# Fitting a helical minibinder to an epoxide hydrolase domain

This site asks a binder to cover aromatic and aliphatic side chains that lie among charged and polar ones, spread over helices, strands and loops. The chemical problem is to bury the oily surface without crowding it or leaving a nearby charge without water or a partner. The target is a limonene-1,2-epoxide hydrolase domain-containing protein from Actinomycetes, and the binder is an 87-residue miniprotein. All structures and outcomes here are model predictions, not laboratory measurements.

Target sequence: MNTDPLAVVRDFFAHFGPTHDDMVATARRLCHDDLWWASGGFDPPRVTSLDQLVTDLENARARKGVAGFRFELVHAAADGPYVLTERFDDSVDDHGRLLHSFKVMGTLKVEHGRIRWARDYFYDTREFAEQYLPEDFAADRSPILDDLMRAGD

Starting binder sequence: SGEAFELIARLFEAEESEREEILRELLEALKEHVDELTVEEAKELIYQLGEFVKQNPSGSFTAESKEIIYAIFEVLHKHLIREFYFS

Computed backbone of the complex, before any changes:
């Protein structure tokens, strides 16, 4: 069993896909049963056990056509038991075709050679939007934008 | 929702002075109903909003209209995360 946090996280993202069965097998091999995973915009986390993660993977496949993922781990660095990552998380269909590419920064904690928890942060919406906008469209960020975006929350 | 697509269609037909109000209506409709969109609908709205902006000089948009456009992208982006990620 490799207990090096960086090696554990590299192993996880290398094998957590592309198929559904790959994701389930890797999660069971490299995560604690009481895994906690907060993915994008939720507090508290929606995943609070390994079984819940597996259920969520099954639901994503059945309801959304997300059969699996491919991960590109662009950067990773360990800080003791914590591993900070920058990655692309690509969801794929049953034929391995790209459905959506997420640019993600996330921190994972490794305990005794298994992932104990993970927290993911997705890119700022302005950077997302700029993929679809002219290069000269950007305005200075303003307090009004922050107020507009928070008004429905 | 059909309302969001109708508002985008109105936006393409609008005069410059009408844009901000239509964009506000679109943002409010999405804040209320985005969870009713399929992923394909959300991606299409993102595409169409981007195409609308590209068809017009950037200087023809007020600062407020630009901020509303970014807010619309945020609502749609958060929806994609919720629908395309495994949680």
């Amino acid at each position: 069993m490799n207990t090096d946090p960086l090696a554990v996280v590299r192993d996880f993202f290398a094998h957590f896909g592309p198929t559904h069965d790959d994701m389930v097998a890797t999660a069971r091999r490299l995560c604690h049963d009481d895994l906690w995973w907060a993915s994008g915009g939720f507090d508290p986390p929606r995943v609070t056990s390994l079984d819940q993660l597996v259920t969520d993977l099954e639901n994503a496949r059945a309801r959304k056509g997300v059969a699996g993922f491919r991960f590109e781990l662009v950067h990773a660095a360990a800080d003791g038991p914590y591993v900070l990552t920058e990655r692309f998380d690509d969801s794929v269909d049953d034929h391995g075709r790209l459905l959506h590419s997420f640019k993600v920064m996330g921190t994972l904690k490794v305990e005794h050679g298994r992932i104990r928890w993970a927290r993911d942060y997705f890119y700022d919406t302005r950077e997302f939007a700029e993929q679809y906008l002219p290069e000269d469209f950007a305005a200075d960020r303003s307090p009004i934008l922050d107020d507009l975006m928070r008004a429905g929350d | 929702s059909g309302e969001a697509f109708e508002l985008i269609a109105r936006l393409f037909e609008a005069e410059e002075s009408e844009r901000e109000e239509i964009l506000r209506e679109l943002l409010e409709a999405l804040k209320e109903h985005v969870d009713e969109l399929t992923v394909e609908e959300a991606k299409e709205l993102i595409y169409q909003l981007g195409e609308f902006v590209k068809q017009n000089p950037s200087g023809s948009f007020t600062a407020e209209s630009k901020e509303i456009i970014y807010a619309i992208f945020e609502v749609l982006h958060k929806h994609l995360i919720r629908e395309f990620y495994f949680s």

Each round makes one or two replacements in the template, the best design so far, and is compared with it. Replacements always refer to the binder.

## Helices 3 and 4 and the tail

Round 1 tests Y70E/F73I in helix 4. Y70 lies against target R126, A129, L133 and F137, while F73 meets target A129, Y132 and L133. The pair ranks lower and is dropped. The model cannot place this binder reliably, so there are no new contacts to read. Losing two rings from a largely nonpolar patch is a plausible cause, though their shares cannot be separated.

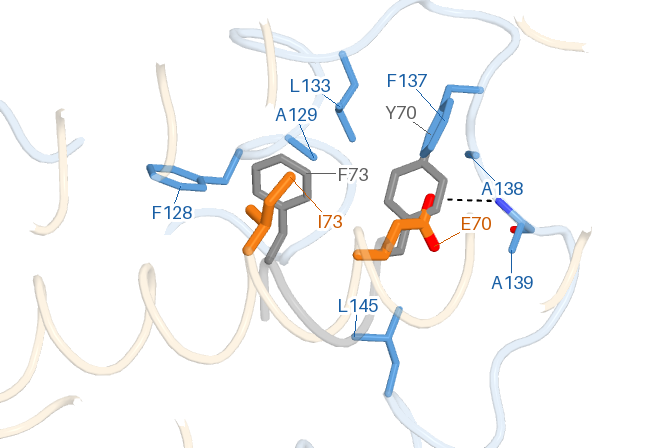
Y70E/F73I near target F128, A129, L133 and F137, with old side chains in gray, new ones in orange and target residues in blue. Throughout, dashed lines are the polar contacts of just the one model drawn; the description keeps to bonds found in a majority of the models.

Round 2 combines I46G/E83P. I46, in helix 3, rests on target F128 and Y132, and E83, in helix 4, only grazes target K64. The ranking is essentially unchanged, and the template stays. The binder shifts: G46 hardly reaches target Y132, but binder Y47 now meets it, and P83 contacts target A60 and F69. Some contacts with target F137 and L99 disappear, so gains and losses may cancel.

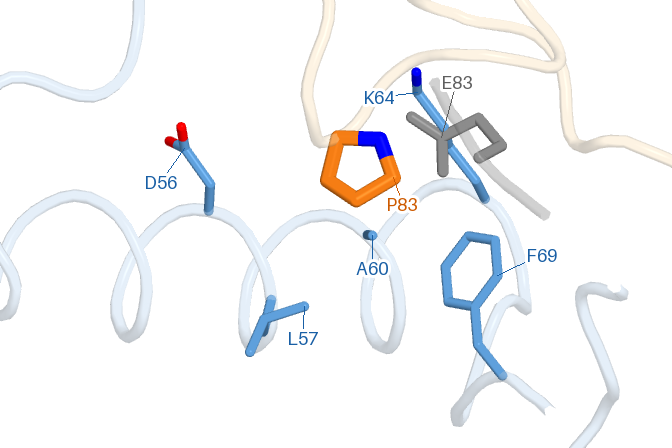
E83P near target A60, K64 and F69, with the old binder laid onto the new pose.

Round 3 makes E74L/Y85F in helix 4. E74 touches target T125 and M149. Y85 sits among target F69, F102 and F122 and hydrogen-bonds to target R87 and D89. The change is computed to be strongly unfavorable and is discarded. No dependable pose emerges. Phenylalanine lacks the hydroxyl that suits those charged partners, a likely cost, but E74L could also contribute.

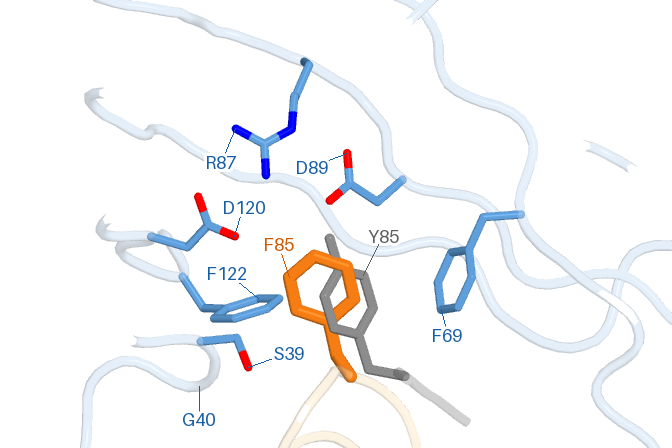
Y85F near target F69, R87, D89 and F122.

Round 4 tries S87N at the binder's C-terminus, where serine brushes target S39, V47 and D56. It ranks level with the template and is not kept. N87 hydrogen-bonds to target S39, makes a backbone hydrogen bond with target R46, and lies against target V47 and D56. Such bonds at a chain end may do little more than replace bonds to water.

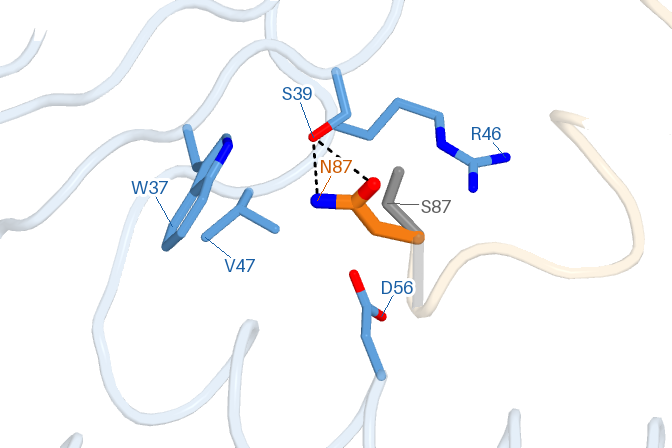
S87N near target S39, R46, V47 and D56.

In round 5, E83D shortens the acidic side chain that grazes target K64. This design ranks lower, so glutamate remains. Its placement is uncertain, and the faint original contact does not explain the loss. Aspartate is generally less suited to helices, but proline, poorer still, was tolerated here alongside I46G.

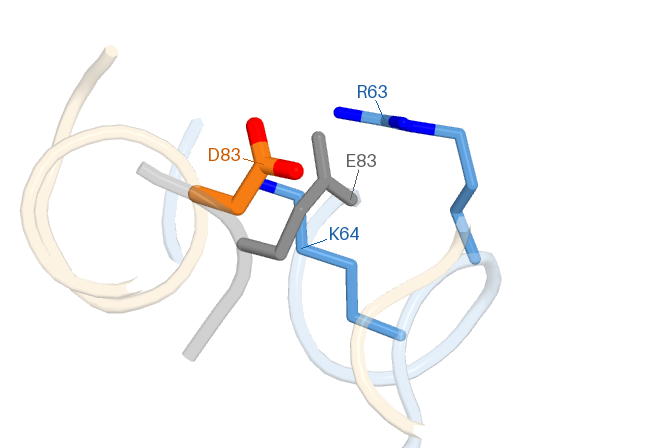
E83D beside target R63 and K64.

Round 6 introduces E64W in helix 4, where the glutamate just reaches target I144. The computed effect is neutral, and the template is retained. W64 settles against target L148, but this peripheral contact apparently adds little despite the large ring.

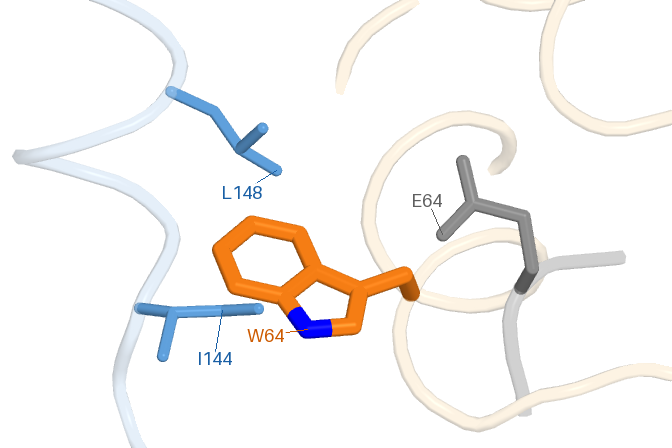
E64W beside target I144 and L148.

## Helix 3 and the flanking contacts

Round 7 pairs V39I/V53A in helix 3. V39 has no consistent partner, whereas V53 touches target L133, P134 and F137. The pair is computed to be favorable and becomes the template. I39 lightly meets target K64 and V66, and A53 keeps only target F137. Elsewhere, binder F84 gains target S91, and binder F86 trades target F69 for D56. A smaller residue at 53 may let the helices seat more comfortably, although neither replacement is tested alone.

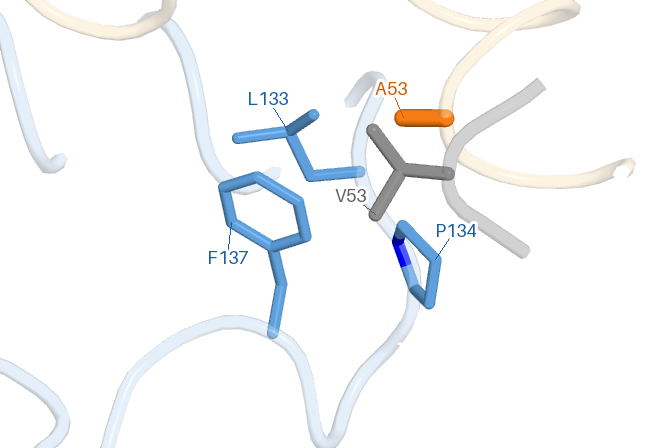
V53A beside target L133, P134 and F137.

Round 8 makes Y70K/E83Y. In this template, Y70 covers its usual patch and hydrogen-bonds to target E130, while E83 forms a salt bridge and a backbone hydrogen bond with target K64. The design ranks far lower and is set aside. The model finds no trustworthy arrangement. Lysine would put a positive charge near target R126 and remove a broad ring, though the bulk of Y83 may matter too.

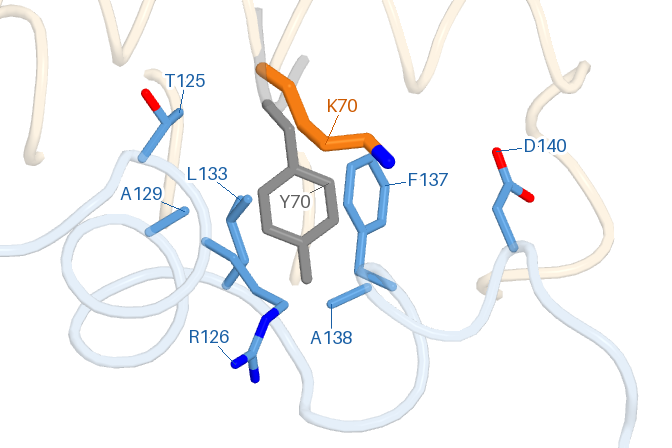
Y70K near target R126, A129, L133 and F137.

Round 9 tests S58A/E83A. S58, in the loop between helices 3 and 4, hydrogen-bonds to target D136 and touches F137, and E83 pairs with target K64. The ranking holds steady, and neither alanine is adopted. A58 still touches target D136, A83 only skims target K64, and binder K78 gains target F42. The lost polar bonds seem dispensable, perhaps because water can replace them.

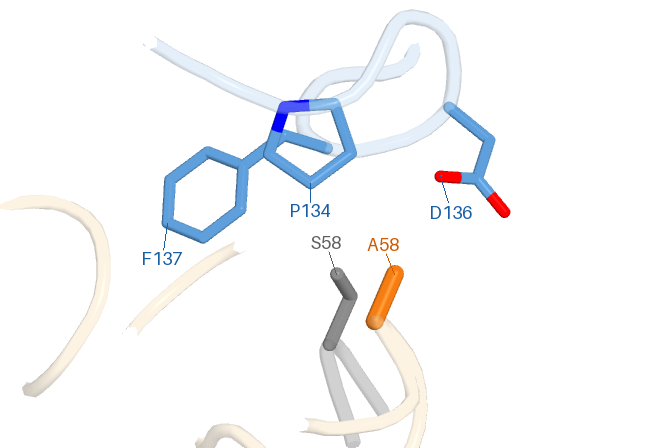
S58A beside target P134, D136 and F137.

## The end of helix 4 and the target's strands

Round 10 combines E83K/S87I, replacing the partner of target K64 and a terminal serine that just reaches target R46. The result is computed to be neutral, leaving the template as it is. K83 makes only glancing contact with target K64 and V66, while I87 lies against target W37, S39, V47 and L53. Binder F84 loses target V66 and S91. The added nonpolar contact may offset the losses, or neither position may matter much.

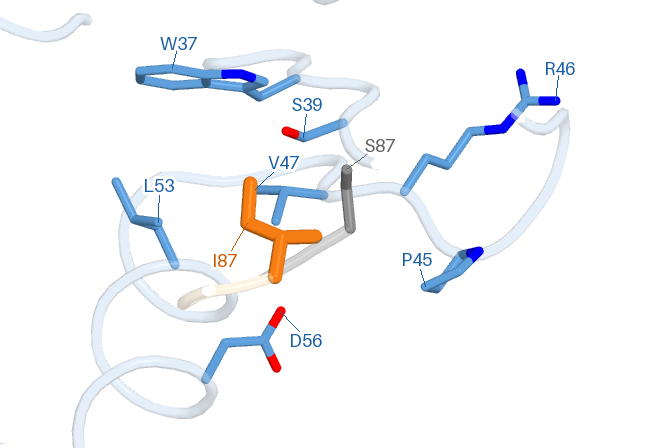
S87I among target W37, S39, V47 and L53.

Round 11 makes F84I near the end of helix 4. The phenylalanine touches target V66, S91, L99, H100 and F102, mostly on strands. This single replacement ranks much higher and is carried forward. I84 contacts target V66, F69 and F102, while binder K43 gains contact with target L99 and binder K78 with target F42. The compact, branched side chain probably fits this hollow better than a rigid ring, even though it touches fewer residues.

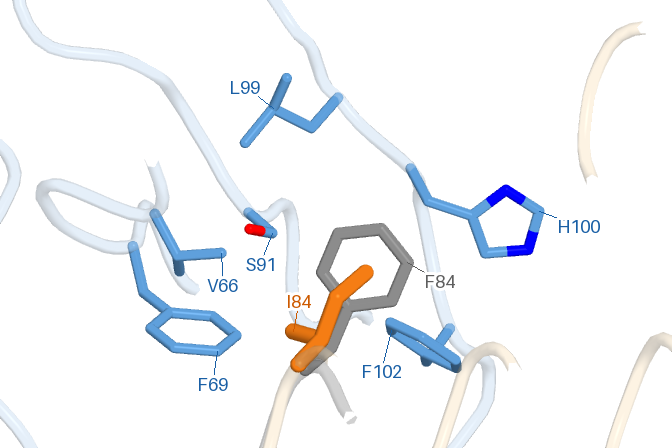
F84I among target V66, F69, S91, L99, H100 and F102.

## Polar and aromatic contacts along both helices

Round 12 tries K43I/Y70W. K43, in helix 3, lies against target L99 and hydrogen-bonds to its backbone, and Y70 covers target R126, A129, L133 and F137. The computed effect is strongly unfavorable, so both original residues stay. I43 still touches target L99 but has no side-chain donor. W70 extends to target A138 and R141, while binder K66 loses its hydrogen bond to the backbone of target F137. Either the missing bonds or the larger ring could be responsible.

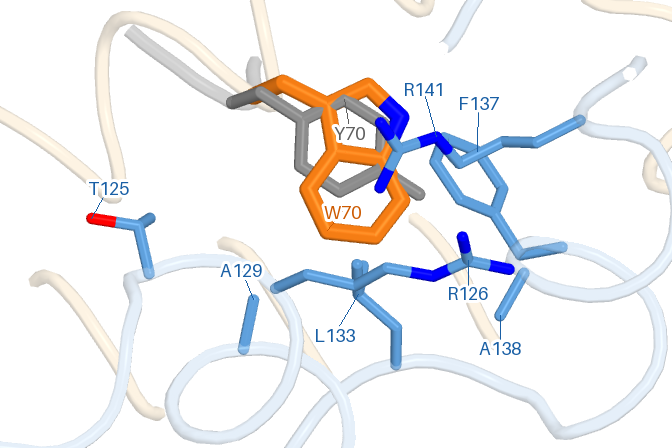
Y70W near target R126, A129, L133, F137, A138 and R141.

Round 13 pairs K43N/F86G. K43 has the same contacts with target L99, and F86, in the tail, rests on target W37 and S39. The design ranks higher and takes over as the template. N43 preserves the bond to the target L99 backbone and adds one to target H100, while G86 only brushes target P45. An amide can both donate and accept hydrogen bonds, which may suit this spot, and glycine may relax the tail. The credit belongs to the pair.

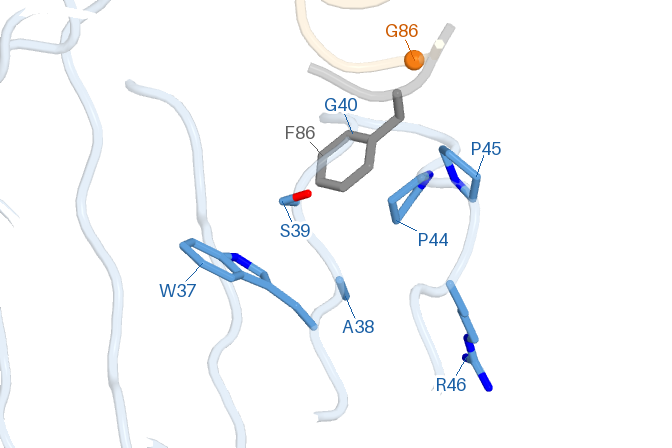
F86G near target W37, S39 and P45.

Round 14 introduces N43Y/L80Y. N43 bonds to target L99 and H100, and L80, in helix 4, lies against target H100 and F102. These replacements are computed to be highly unfavorable and are left behind. The complex is too uncertain for its contacts to be read. Two large rings directed toward target H100 may simply overfill the space.

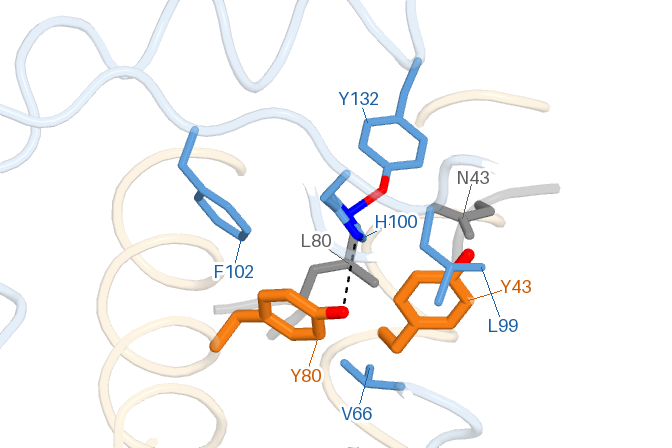
L80Y/N43Y near target L99, H100, F102 and Y132.

Round 15 makes F73L/E83K. F73 now spans target F128, A129, Y132 and L133, and E83 forms a salt bridge with target K64. The design ranks well below the template, which is kept. L73 retains target A129 and L133 but loses both aromatic partners, and K83 scarcely meets target K64. Because E83K was tolerated in round 10, the lost ring is the likelier cause, although the template and accompanying replacement differed there.

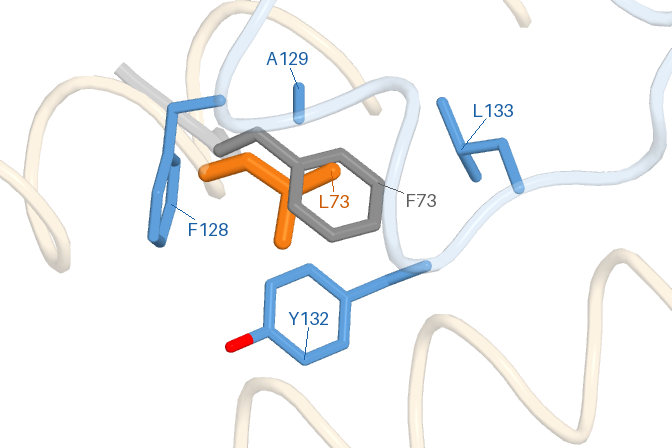
F73L among target F128, A129, Y132 and L133.

Round 16 tests I46R/K78R. I46 rests on target F128 and Y132, and K78, in helix 4, on target F42. The pair ranks much lower and is not retained. R46 hydrogen-bonds to target H100 and Y132 but leaves F128, and R78 has no lasting partner. Binder L80 and I81 also lose target F102 and F42, respectively. Since glycine at 46 was tolerated in round 2, an intruding bulky charge is a more plausible problem than the loss of isoleucine, with K78R possibly sharing the blame.

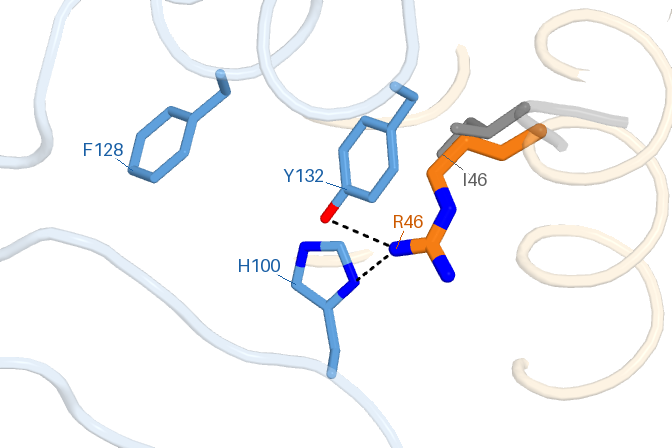
I46R near target H100, F128 and Y132.

## Side-chain size at the target's loop and strands

Round 17 tries I69V in helix 4, where isoleucine touches target F137. The ranking hardly moves, so I69 stays. V69 contacts both target L133 and F137, and binder A53 gains target P134. A small adjustment appears to make up for the missing carbon.

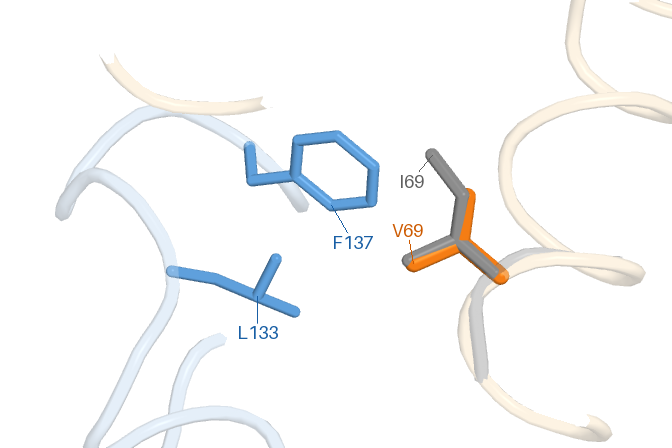
I69V beside target L133 and F137.

Round 18 makes A53V/I84F, restoring two starting residues. A53 touches target F137, and I84 now meets target V66, F69, S91 and F102. The combination is computed to be strongly unfavorable and is rejected. V53 regains target L133 and P134, while F84 leaves target F69 for L99 and H100. Binder E83 loses its salt bridge, and binder Y85 loses some contact with target D89. The larger side chains may unsettle their neighbors.

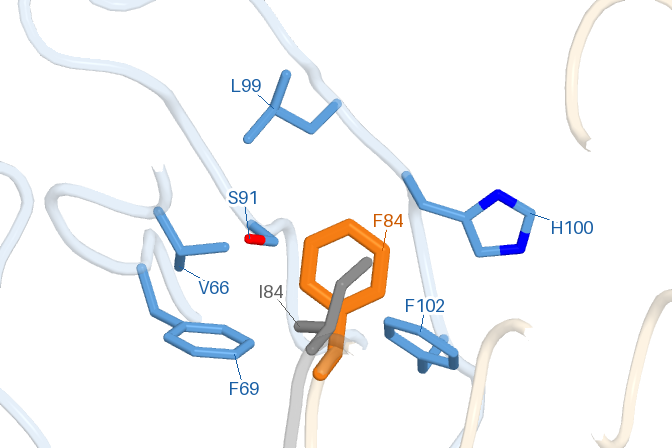
I84F among target V66, F69, S91, L99, H100 and F102.

Round 19 applies I84F alone, to the same isoleucine against target V66, F69, S91 and F102. It ranks far lower, and the template stands. The ring again reaches target L99 and H100 while missing F69. This replacement is enough to produce a large loss, so round 18 says little about A53V. Together with round 11, it suggests that shape at 84 matters more than the extent of contact.

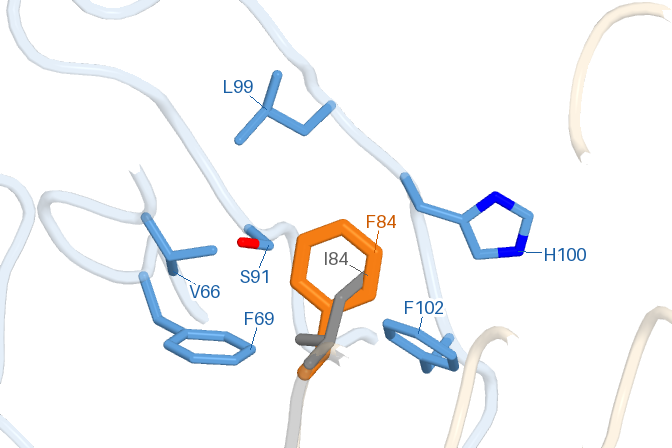
I84F near target V66, F69, L99, H100 and F102.

## The resulting complex

The best design is the template from round 13, carrying V39I/K43N/V53A/F84I/F86G. It ranks far higher than the starting binder, and its interface is predicted with confidence.

Final binder sequence: SGEAFELIARLFEAEESEREEILRELLEALKEHVDELTIEEANELIYQLGEFAKQNPSGSFTAESKEIIYAIFEVLHKHLIREIYGS

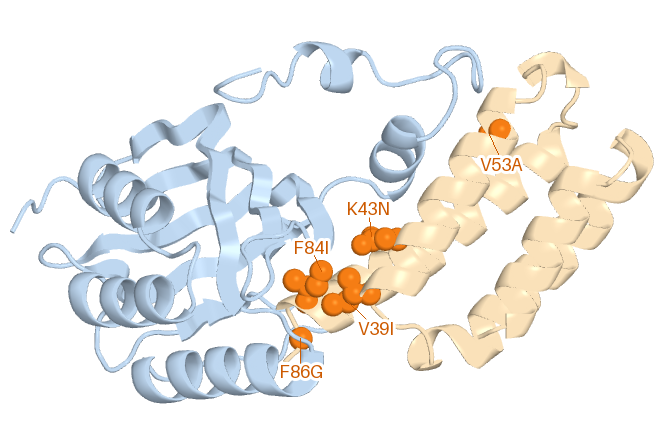
The whole final complex, with the target in pale blue, the binder in pale orange and side chains that differ from the start as orange spheres.

## What the target asks of a binder

The predictions most clearly favor isoleucine over phenylalanine at binder position 84, facing target V66, F69 and F102. Around it, binder L80 and I81 cover more of the strand surface, and Y85 combines a ring with a hydrogen bond to target D89.

On the target's helix and loop from R126 to F137, the predictions favor keeping binder Y70 and F73, with nonpolar support from I46 and isoleucine or valine at 69. Every design that changed Y70, F73 or Y85 ranked lower, although each also carried another replacement.

At binder position 43, the favored residue is a compact polar one that can bond to the target L99 backbone and H100. Asparagine won together with G86, just as A53 won together with I39, so these preferences rest on pairs.

The predictions argue against aspartate at binder position 83 and, from paired replacements, against charges at 70, arginine at 46 and large rings at 43 and 80 together. Extra contacts from 64 and 87 bring no computed gain. Better predicted binding here comes with well-fitting side chains more than with additional bulk.